# Designing a minibinder against an Asgard cupin

The target is a cupin domain-containing protein from the Asgard group.

Target sequence: MFEKRIEDLPEMDFRGIREDVASKVFGCTLVPTMASGIKITLTRVEPQGEFSTHKDQYHHVLYFLSGHGVGWLDSDEYEVKAGRAVRIPAGTLHGYRNNSSETMTLLTINIPADEI

Starting binder sequence: NDEDDEFMAFALEKAVNALVEQAEDLEEEFDDEDLEEEMEEVKDKKGEARDKAKEYRENPGDEKLQKEYVEAIIDFAIAVVEAYEELEEFEKQ

Predicted structure:
């Protein structure tokens, strides 16, 4: 159950991430990279925030929990909305933008490229 | 599509396995009495996440089950994080 504890628990270290390619994008690490290589992050994007086009050496899975916006994979665009799930293969150019007045929230899972 | 649904199921199971590993490390660090409330929450959320993993595995791509599974994973992760935070506060004393 998602409780209103988020207001009390955002002190769990929501920090700006990838500030070279992201604006108003914050992450809270839920599972740091371990021997398995899996990393799990809760990500928040403030209104008009953007994770600009970039690529990573790991597979990325996004599950959008709330908010609205647009995301992209190479030349393909998709709508950001609650319940949207996105698979981003390692090396794929991608990004997303919060084009609304409300905070966008998503769960992110990083999976090492050699796991697939 | 089916390939994306299978990958999502794979990714969510990897997330649960990573959390279970962290929870098991916590259980090895402490007697039941030292962080009793926190560890009970961890065990409860672990069980819920494992139940949702089973349900989703049987119906990959079901949007309602996917949402419930993701929510259970997040609840489990928060319980684990809270238990580690309480462990650090306990060790400072």
């Amino acid at each position: 159950m998602f409780e209103k504890r988020i207001e009390d628990l955002p002190e769990m270290d929501f920090r700006g991430i990838r500030e070279d390619v992201a604006s108003k994008v914050f992450g809270c690490t839920l599972v740091p990279t371990m021997a398995s290589g899996i990393k799990i992050t809760l990500t928040r994007v403030e209104p008009q925030g953007e994770f600009s086009t970039h690529k990573d050496q790991y597979h990325h899975v996004l599950y959008f929990l709330s908010g609205h916006g647009v995301g992209w994979l190479d030349s393909d665009e998709y709508e950001v909305k609650a319940g949207r799930a996105v698979r981003i293969p390692a090396g794929t150019l991608h990004g997303y933008r919060n084009n609304s007045s409300e905070t966008m929230t998503l769960l992110t899972i990083n999976i090492p490229a050699d796991e697939i | 599509n089916d390939e994306d649904d299978e990958f999502m199921a794979f990714a969510l199971e990897k997330a649960v396995n990573a959390l279970v590993e962290q929870a098991e490390d916590l259980e090895e660090e402490f007697d039941d009495e030292d962080l009793e409330e926190e560890m009970e929450e961890v065990k409860d959320k672990k069980g819920e996440a494992r139940d949702k993993a089973k349900e989703y595995r049987e119906n990959p791509g079901d949007e309602k089950l996917q949402k419930e599974y993701v929510e259970a994973i997040i609840d489990f992760a928060i319980a684990v994080v809270e238990a580690y935070e309480e462990l650090e506060e306990f060790e400072k004393q």

All structures and binding effects here are computed predictions, and experiments might show something different.

## Helix 3 and the start of helix 1

The starting binder serves as the template, and the edit Val80Ala makes its predicted affinity fall sharply. Val80, in helix 3, has no lasting contact with the target, yet the mutant cannot be placed reliably in the complex. Interface contacts do not explain this; the smaller side chain may weaken the binder's own packing.

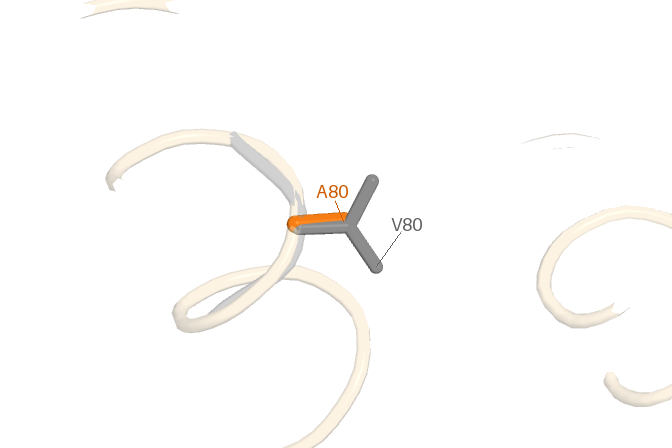
Val80Ala overlaid on the template's pose, with the old side chain gray and the new one orange; target residues, blue in close-ups, are too distant to appear here. Dashes in these pictures mark polar contacts in a single prediction; some don't hold up in repeat predictions, and the text doesn't count them.

Phe7Pro, in helix 1, is expected to hurt greatly. The template's phenylalanine rests against the target's His59, Val61, Arg87, Ile111 and Ile116, while the mutant has no dependable bound position. Proline removes the aromatic ring and cannot donate a backbone hydrogen bond, so it probably disturbs both the interface and the helix.

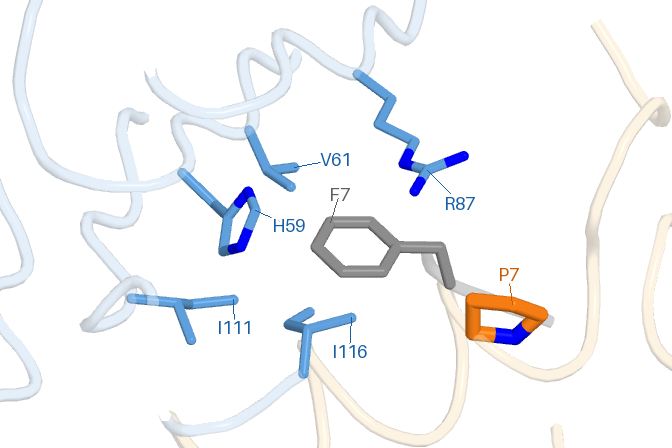
Phe7Pro overlaid on the template's pose, with target residues His59, Val61, Arg87, Ile111 and Ile116.

With Glu85Lys in helix 3, predicted affinity stays about level, and the template is kept. The glutamate has no steady partner, and the lysine only grazes the target's Pro10. Elsewhere, binder Phe10 gains a contact with target Ile111. Position 85 seems peripheral enough to accept either charge.

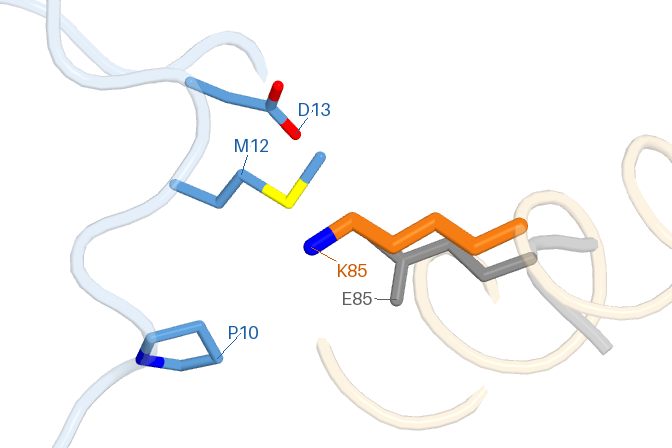
Glu85Lys with the target's Pro10, Met12 and Asp13.

Combining Phe10Tyr in helix 1 with Glu71Arg and Ile74Lys in helix 3 is predicted to impair binding severely. In the template, Phe10 lies against target Glu115 and Ile116, Glu71 against target Phe2, and Ile74 among target Phe2, Leu65 and Leu107. The mutant yields no trustworthy complex. Putting a charged lysine into that last, hydrophobic patch is a plausible cause, though the edits cannot be separated.

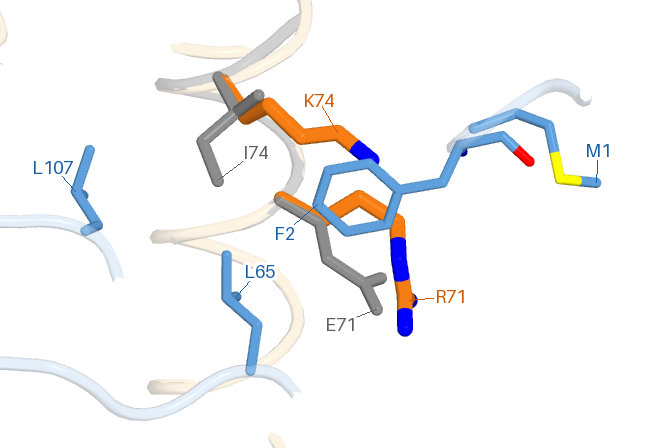
Ile74Lys and Glu71Arg on the template's pose, with target Met1, Phe2, Leu65 and Leu107.

Glu3Pro, at the start of helix 1, lowers predicted affinity. Glu3 forms a salt bridge with the target's Arg87, whereas proline makes no steady contact. Losing the negative charge beside this arginine probably accounts for the cost.

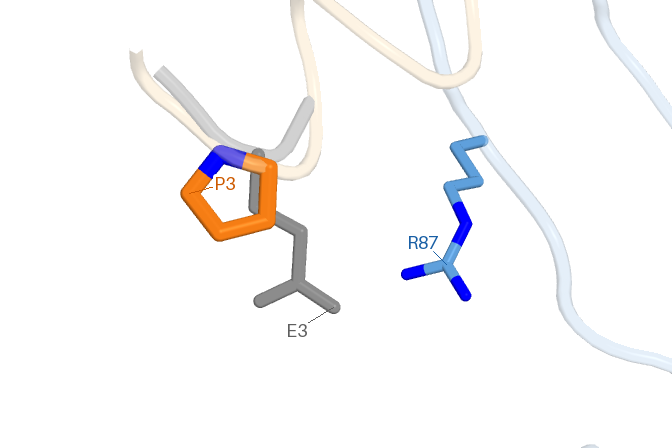
Glu3Pro with the target's Arg87.

After Val70Ser in helix 3, predicted affinity falls steeply. Valine sits against the target's Tyr63, and with serine the binder's placement becomes uncertain. A small polar side chain is likely a poor substitute for branched hydrocarbon against an aromatic ring.

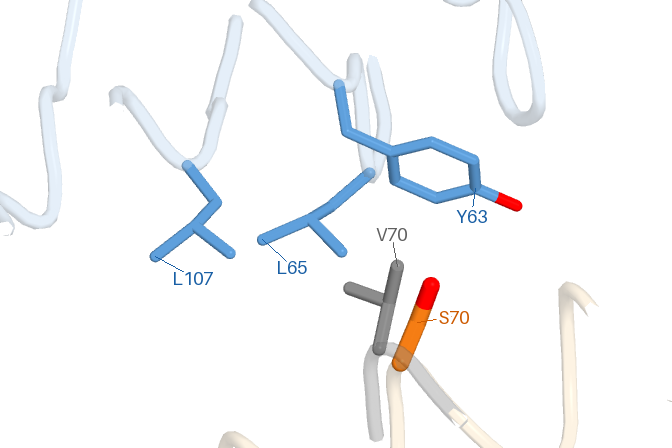
Val70Ser on the template's pose, with target Tyr63, Leu65 and Leu107.

## Helix 1 across the target's strands

The mutant carrying Met8Ile, Leu12Ile and Lys14Leu, all in helix 1, shows a large fall in predicted affinity. Beforehand, Met8 contacts target Val61 and Ala85, Leu12 brushes target Ile109, and Lys14 lies along target Ile38 while forming a salt bridge with target Glu115. Afterwards, no reliable arrangement emerges. Isoleucine branches close to the backbone and may fit badly at these sites, and leucine cannot keep the salt bridge; any of these could contribute.

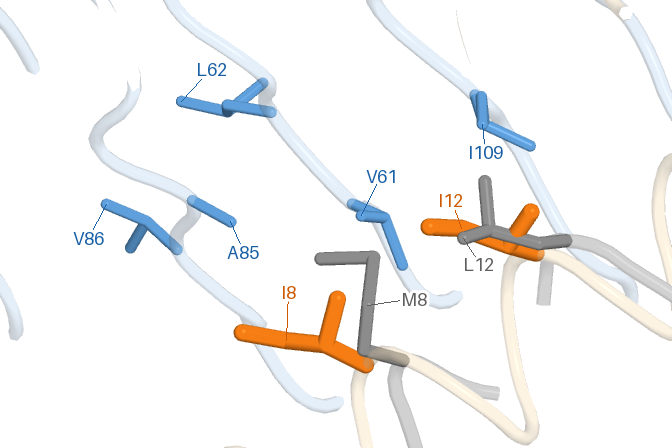
Met8Ile and Leu12Ile with target Val61, Leu62, Ala85, Val86 and Ile109.

Phe7Tyr is expected to hurt binding. The tyrosine keeps the ring's contacts with the target's Val61 and Arg87 but loses those with His59, Ile111 and Ile116. The only chemical difference is a hydroxyl at the ring's tip, which needs room and a hydrogen-bond partner and may therefore shift the ring from its seat.

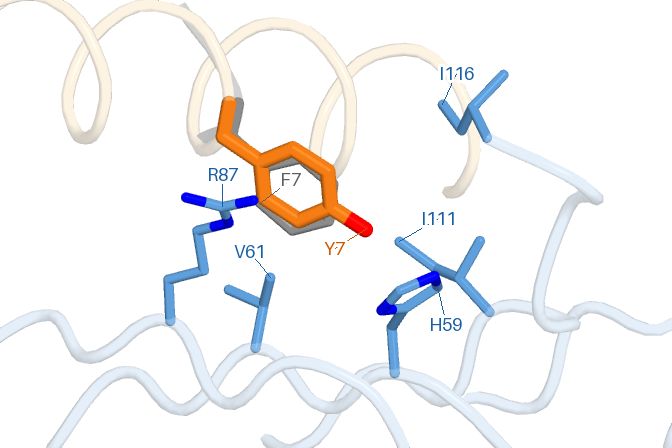
Phe7Tyr with target His59, Val61, Arg87, Ile111 and Ile116.

Together, Phe7Trp, Leu12Tyr and Glu82Tyr are predicted to improve binding, and this mutant becomes the template. Trp7 retains target His59, Val61, Arg87 and Ile116, giving up Ile111. Where Leu12 only skimmed target Ile109, Tyr12 settles against both it and target Val61. In helix 3, Tyr82 reaches target Lys4 from a position that had no steady contact.

Nearby, binder Met8 gains target Val86 and Arg87, and binder Ala15 gains target Ile109. The larger aromatic side chains plausibly cover the target's surface more fully, but no single edit can take the credit.

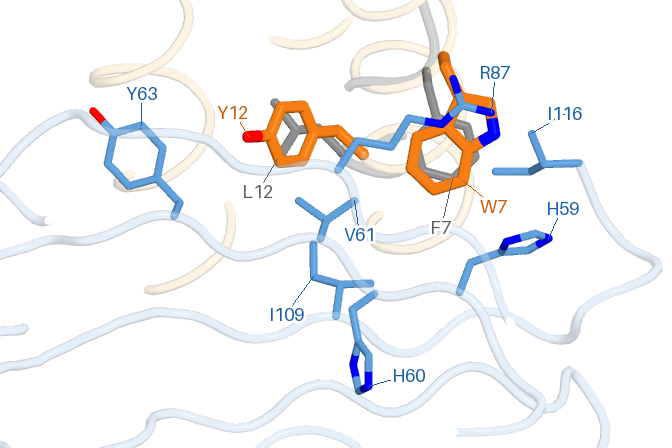
Phe7Trp and Leu12Tyr with target His59, His60, Val61, Tyr63, Arg87, Ile109 and Ile116.

When Lys14Leu is made alone on this template, predicted affinity falls. Leucine keeps the contact with the target's Ile38 and adds one with its Ile111, but the salt bridge to target Glu115 disappears. The charge pair appears to be worth more here than extra hydrophobic contact.

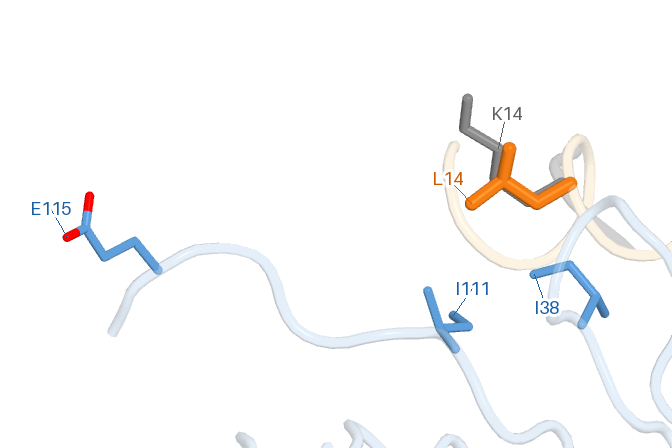
Lys14Leu with the target's Ile38, Ile111 and Glu115.

## Sites along all three helices

Asp4Ser and Leu19Phe in helix 1, joined by Glu38Lys in helix 2, are expected to hurt badly. The template's Asp4 pairs with target Arg87, Leu19 fits against target Val31 and Ile40, and Glu38 has no stable target partner. The mutant's binding geometry is unresolved. A lost salt bridge and a ring too bulky for the leucine's site are both possible causes.

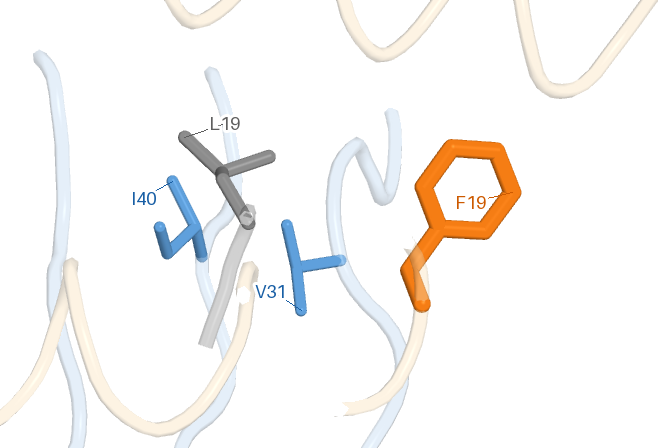
Leu19Phe on the template's pose, with target Val31 and Ile40.

With Ala18Leu in helix 1 and Asp75Tyr and Ala77Val in helix 3, predicted affinity drops far below the template's. Before the edits, Ala18 contacts target Ile38, Asp75 just reaches target Ile6, and Ala77 meets target Leu30. Every replacement is larger, so crowding is a reasonable guess, but the mutant gives no credible complex in which to locate it.

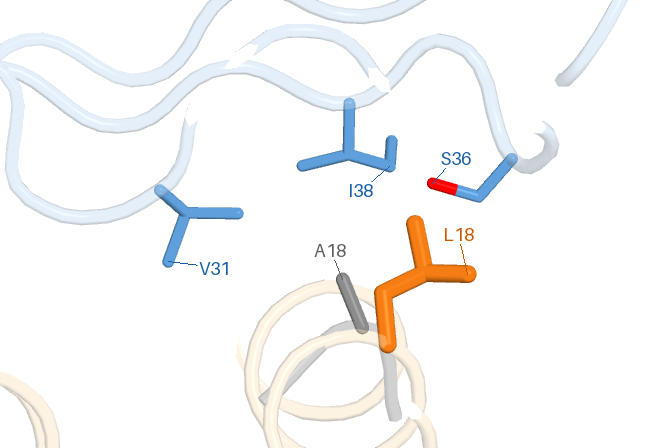
Ala18Leu on the template's pose, with target Val31, Ser36 and Ile38.

The combination of Trp7Asp, Glu38Leu and Ala77Ile is predicted to impair binding greatly, leaving the binder without a well-defined position. Aspartate is too short and polar to replace the tryptophan's broad contact with target His59, Val61, Arg87 and Ile116. Glu38 has no steady contact to lose, while isoleucine adds bulk where Ala77 meets target Leu30. Losing the ring seems a likely cause, and crowding at position 77 may add to it.

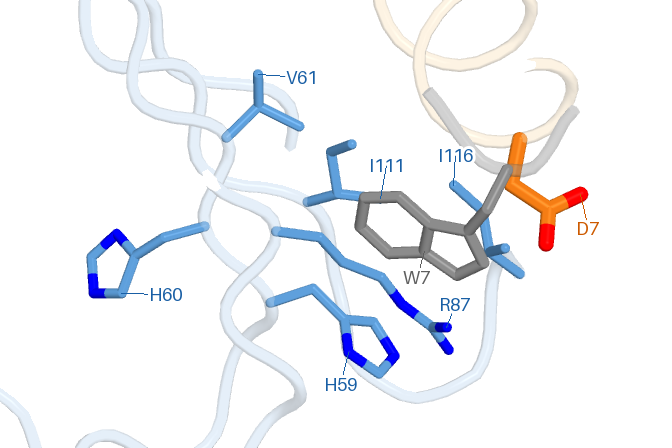
Trp7Asp on the template's pose, with target His59, His60, Val61, Arg87, Ile111 and Ile116.

Glu37Ile, in helix 2, brings a steep fall in predicted affinity. The glutamate makes no persistent contact with the target, and the mutant cannot be positioned with confidence. The contacts leave this result unexplained.

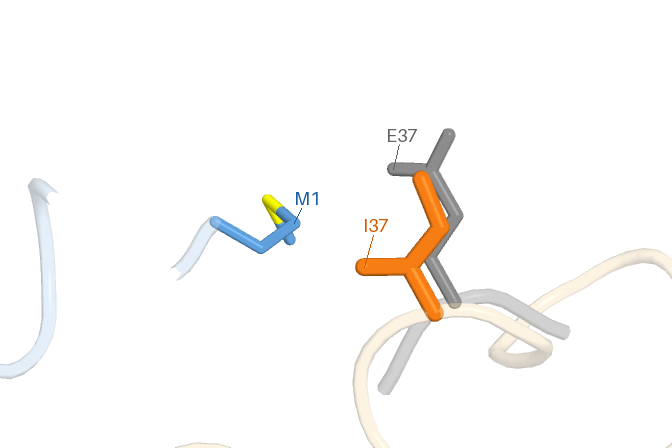
Glu37Ile with the target's Met1.

## Helix 1 near the target's Ile116, Arg87 and Ile38

Phe10Arg is expected to help, and it is carried forward into the template. Arginine lies against the target's Ile116 as phenylalanine did. Binder Lys14 gains a hydrogen bond to the backbone of target Glu115, while binder Met8 loses target Val86. Arginine's long stem can preserve nonpolar contact, and its positive tip may suit the acidic end of the target chain, although no salt bridge from Arg10 appears.

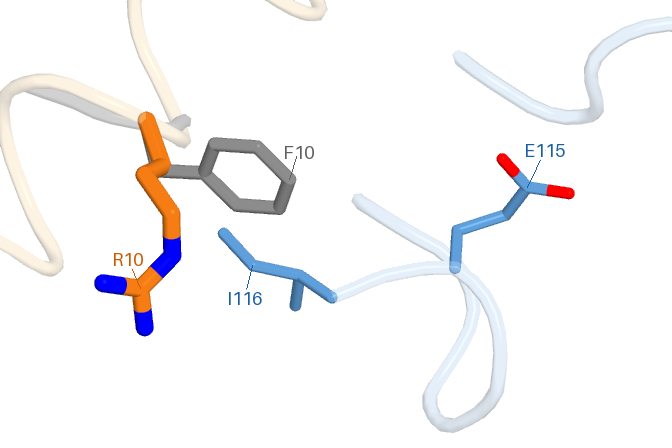
Phe10Arg with the target's Glu115 and Ile116.

Asp4Glu leaves predicted affinity essentially unchanged and is not adopted. The aspartate's salt bridge to target Arg87 gives way to a glancing contact from the longer glutamate. Meanwhile, binder Glu85 no longer sits close to the like-charged target Asp13. A lost attraction and a relieved repulsion may roughly cancel.

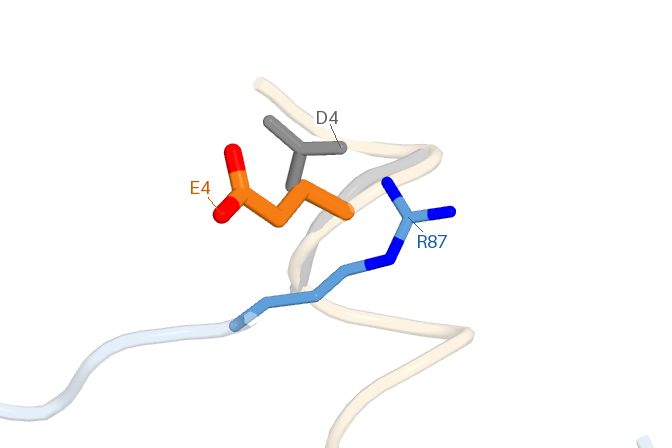
Asp4Glu with the target's Arg87.

Ala18Leu, together with Glu37Met and Glu38Met in helix 2, makes little difference to predicted affinity, so the template stands. Leu18 keeps target Ile38 and adds target Val31. Position 37 still has no steady partner, and Met38 lacks the contact that Glu38 makes with target Phe2 in this template. Elsewhere, binder Tyr84 gains target Pro32, binder Arg10 loses target Ile116, and binder Glu85 no longer approaches target Asp13.

These gains and losses may balance. Since leucine fits at position 18 here, the earlier mutant containing it may have suffered more from Asp75Tyr or Ala77Val.

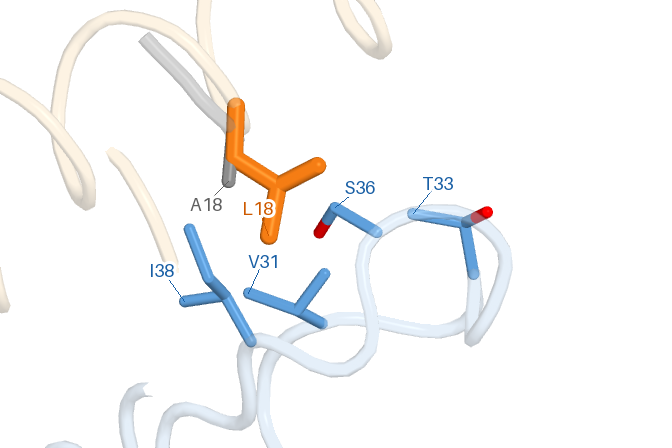
Ala18Leu with target Val31, Thr33, Ser36 and Ile38.

## The whole interface

The best design overall carries Phe7Trp, Phe10Arg, Leu12Tyr and Glu82Tyr. It is predicted to bind far better than the starting binder, and its interface is modelled with confidence.

Final binder sequence: NDEDDEWMARAYEKAVNALVEQAEDLEEEFDDEDLEEEMEEVKDKKGEARDKAKEYRENPGDEKLQKEYVEAIIDFAIAVVYAYEELEEFEKQ

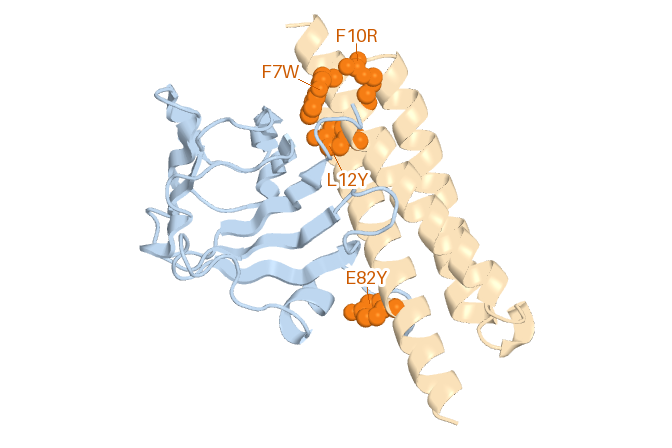
The final complex, with the target pale blue, the binder pale orange and the side chains that differ from the start as orange spheres.

The predictions favor a binder that lays the largely nonpolar faces of helices 1 and 3 across the target's strands. In helix 1, they favor phenylalanine or tryptophan at position 7, against target His59, Val61, Arg87 and Ile116. Trp7, Tyr12 and Tyr82 are supported as a set, and binder Met8, Ala15, Ala18 and Leu19 extend the nonpolar surface. In helix 3, Val70 covers target Tyr63, Ile74 meets target Ile6, Leu65 and Leu107, and Ala77 and Val81 rest on target Leu30.

Around this surface, the predictions favor complementary charges: acidic residues at binder positions 3 and 4 near target Arg87, lysine at 14 for target Glu115, and arginine at 10 beside target Ile116.

Single edits argue against proline at binder position 3 or 7, tyrosine at 7, leucine at 14 and serine at 70. Combined edits suggest, less firmly, avoiding charge at 7 or 74 and extra bulk at 77. The predictions also disfavor Val80Ala and Glu37Ile, so a binder residue without a steady target contact is not necessarily free to change.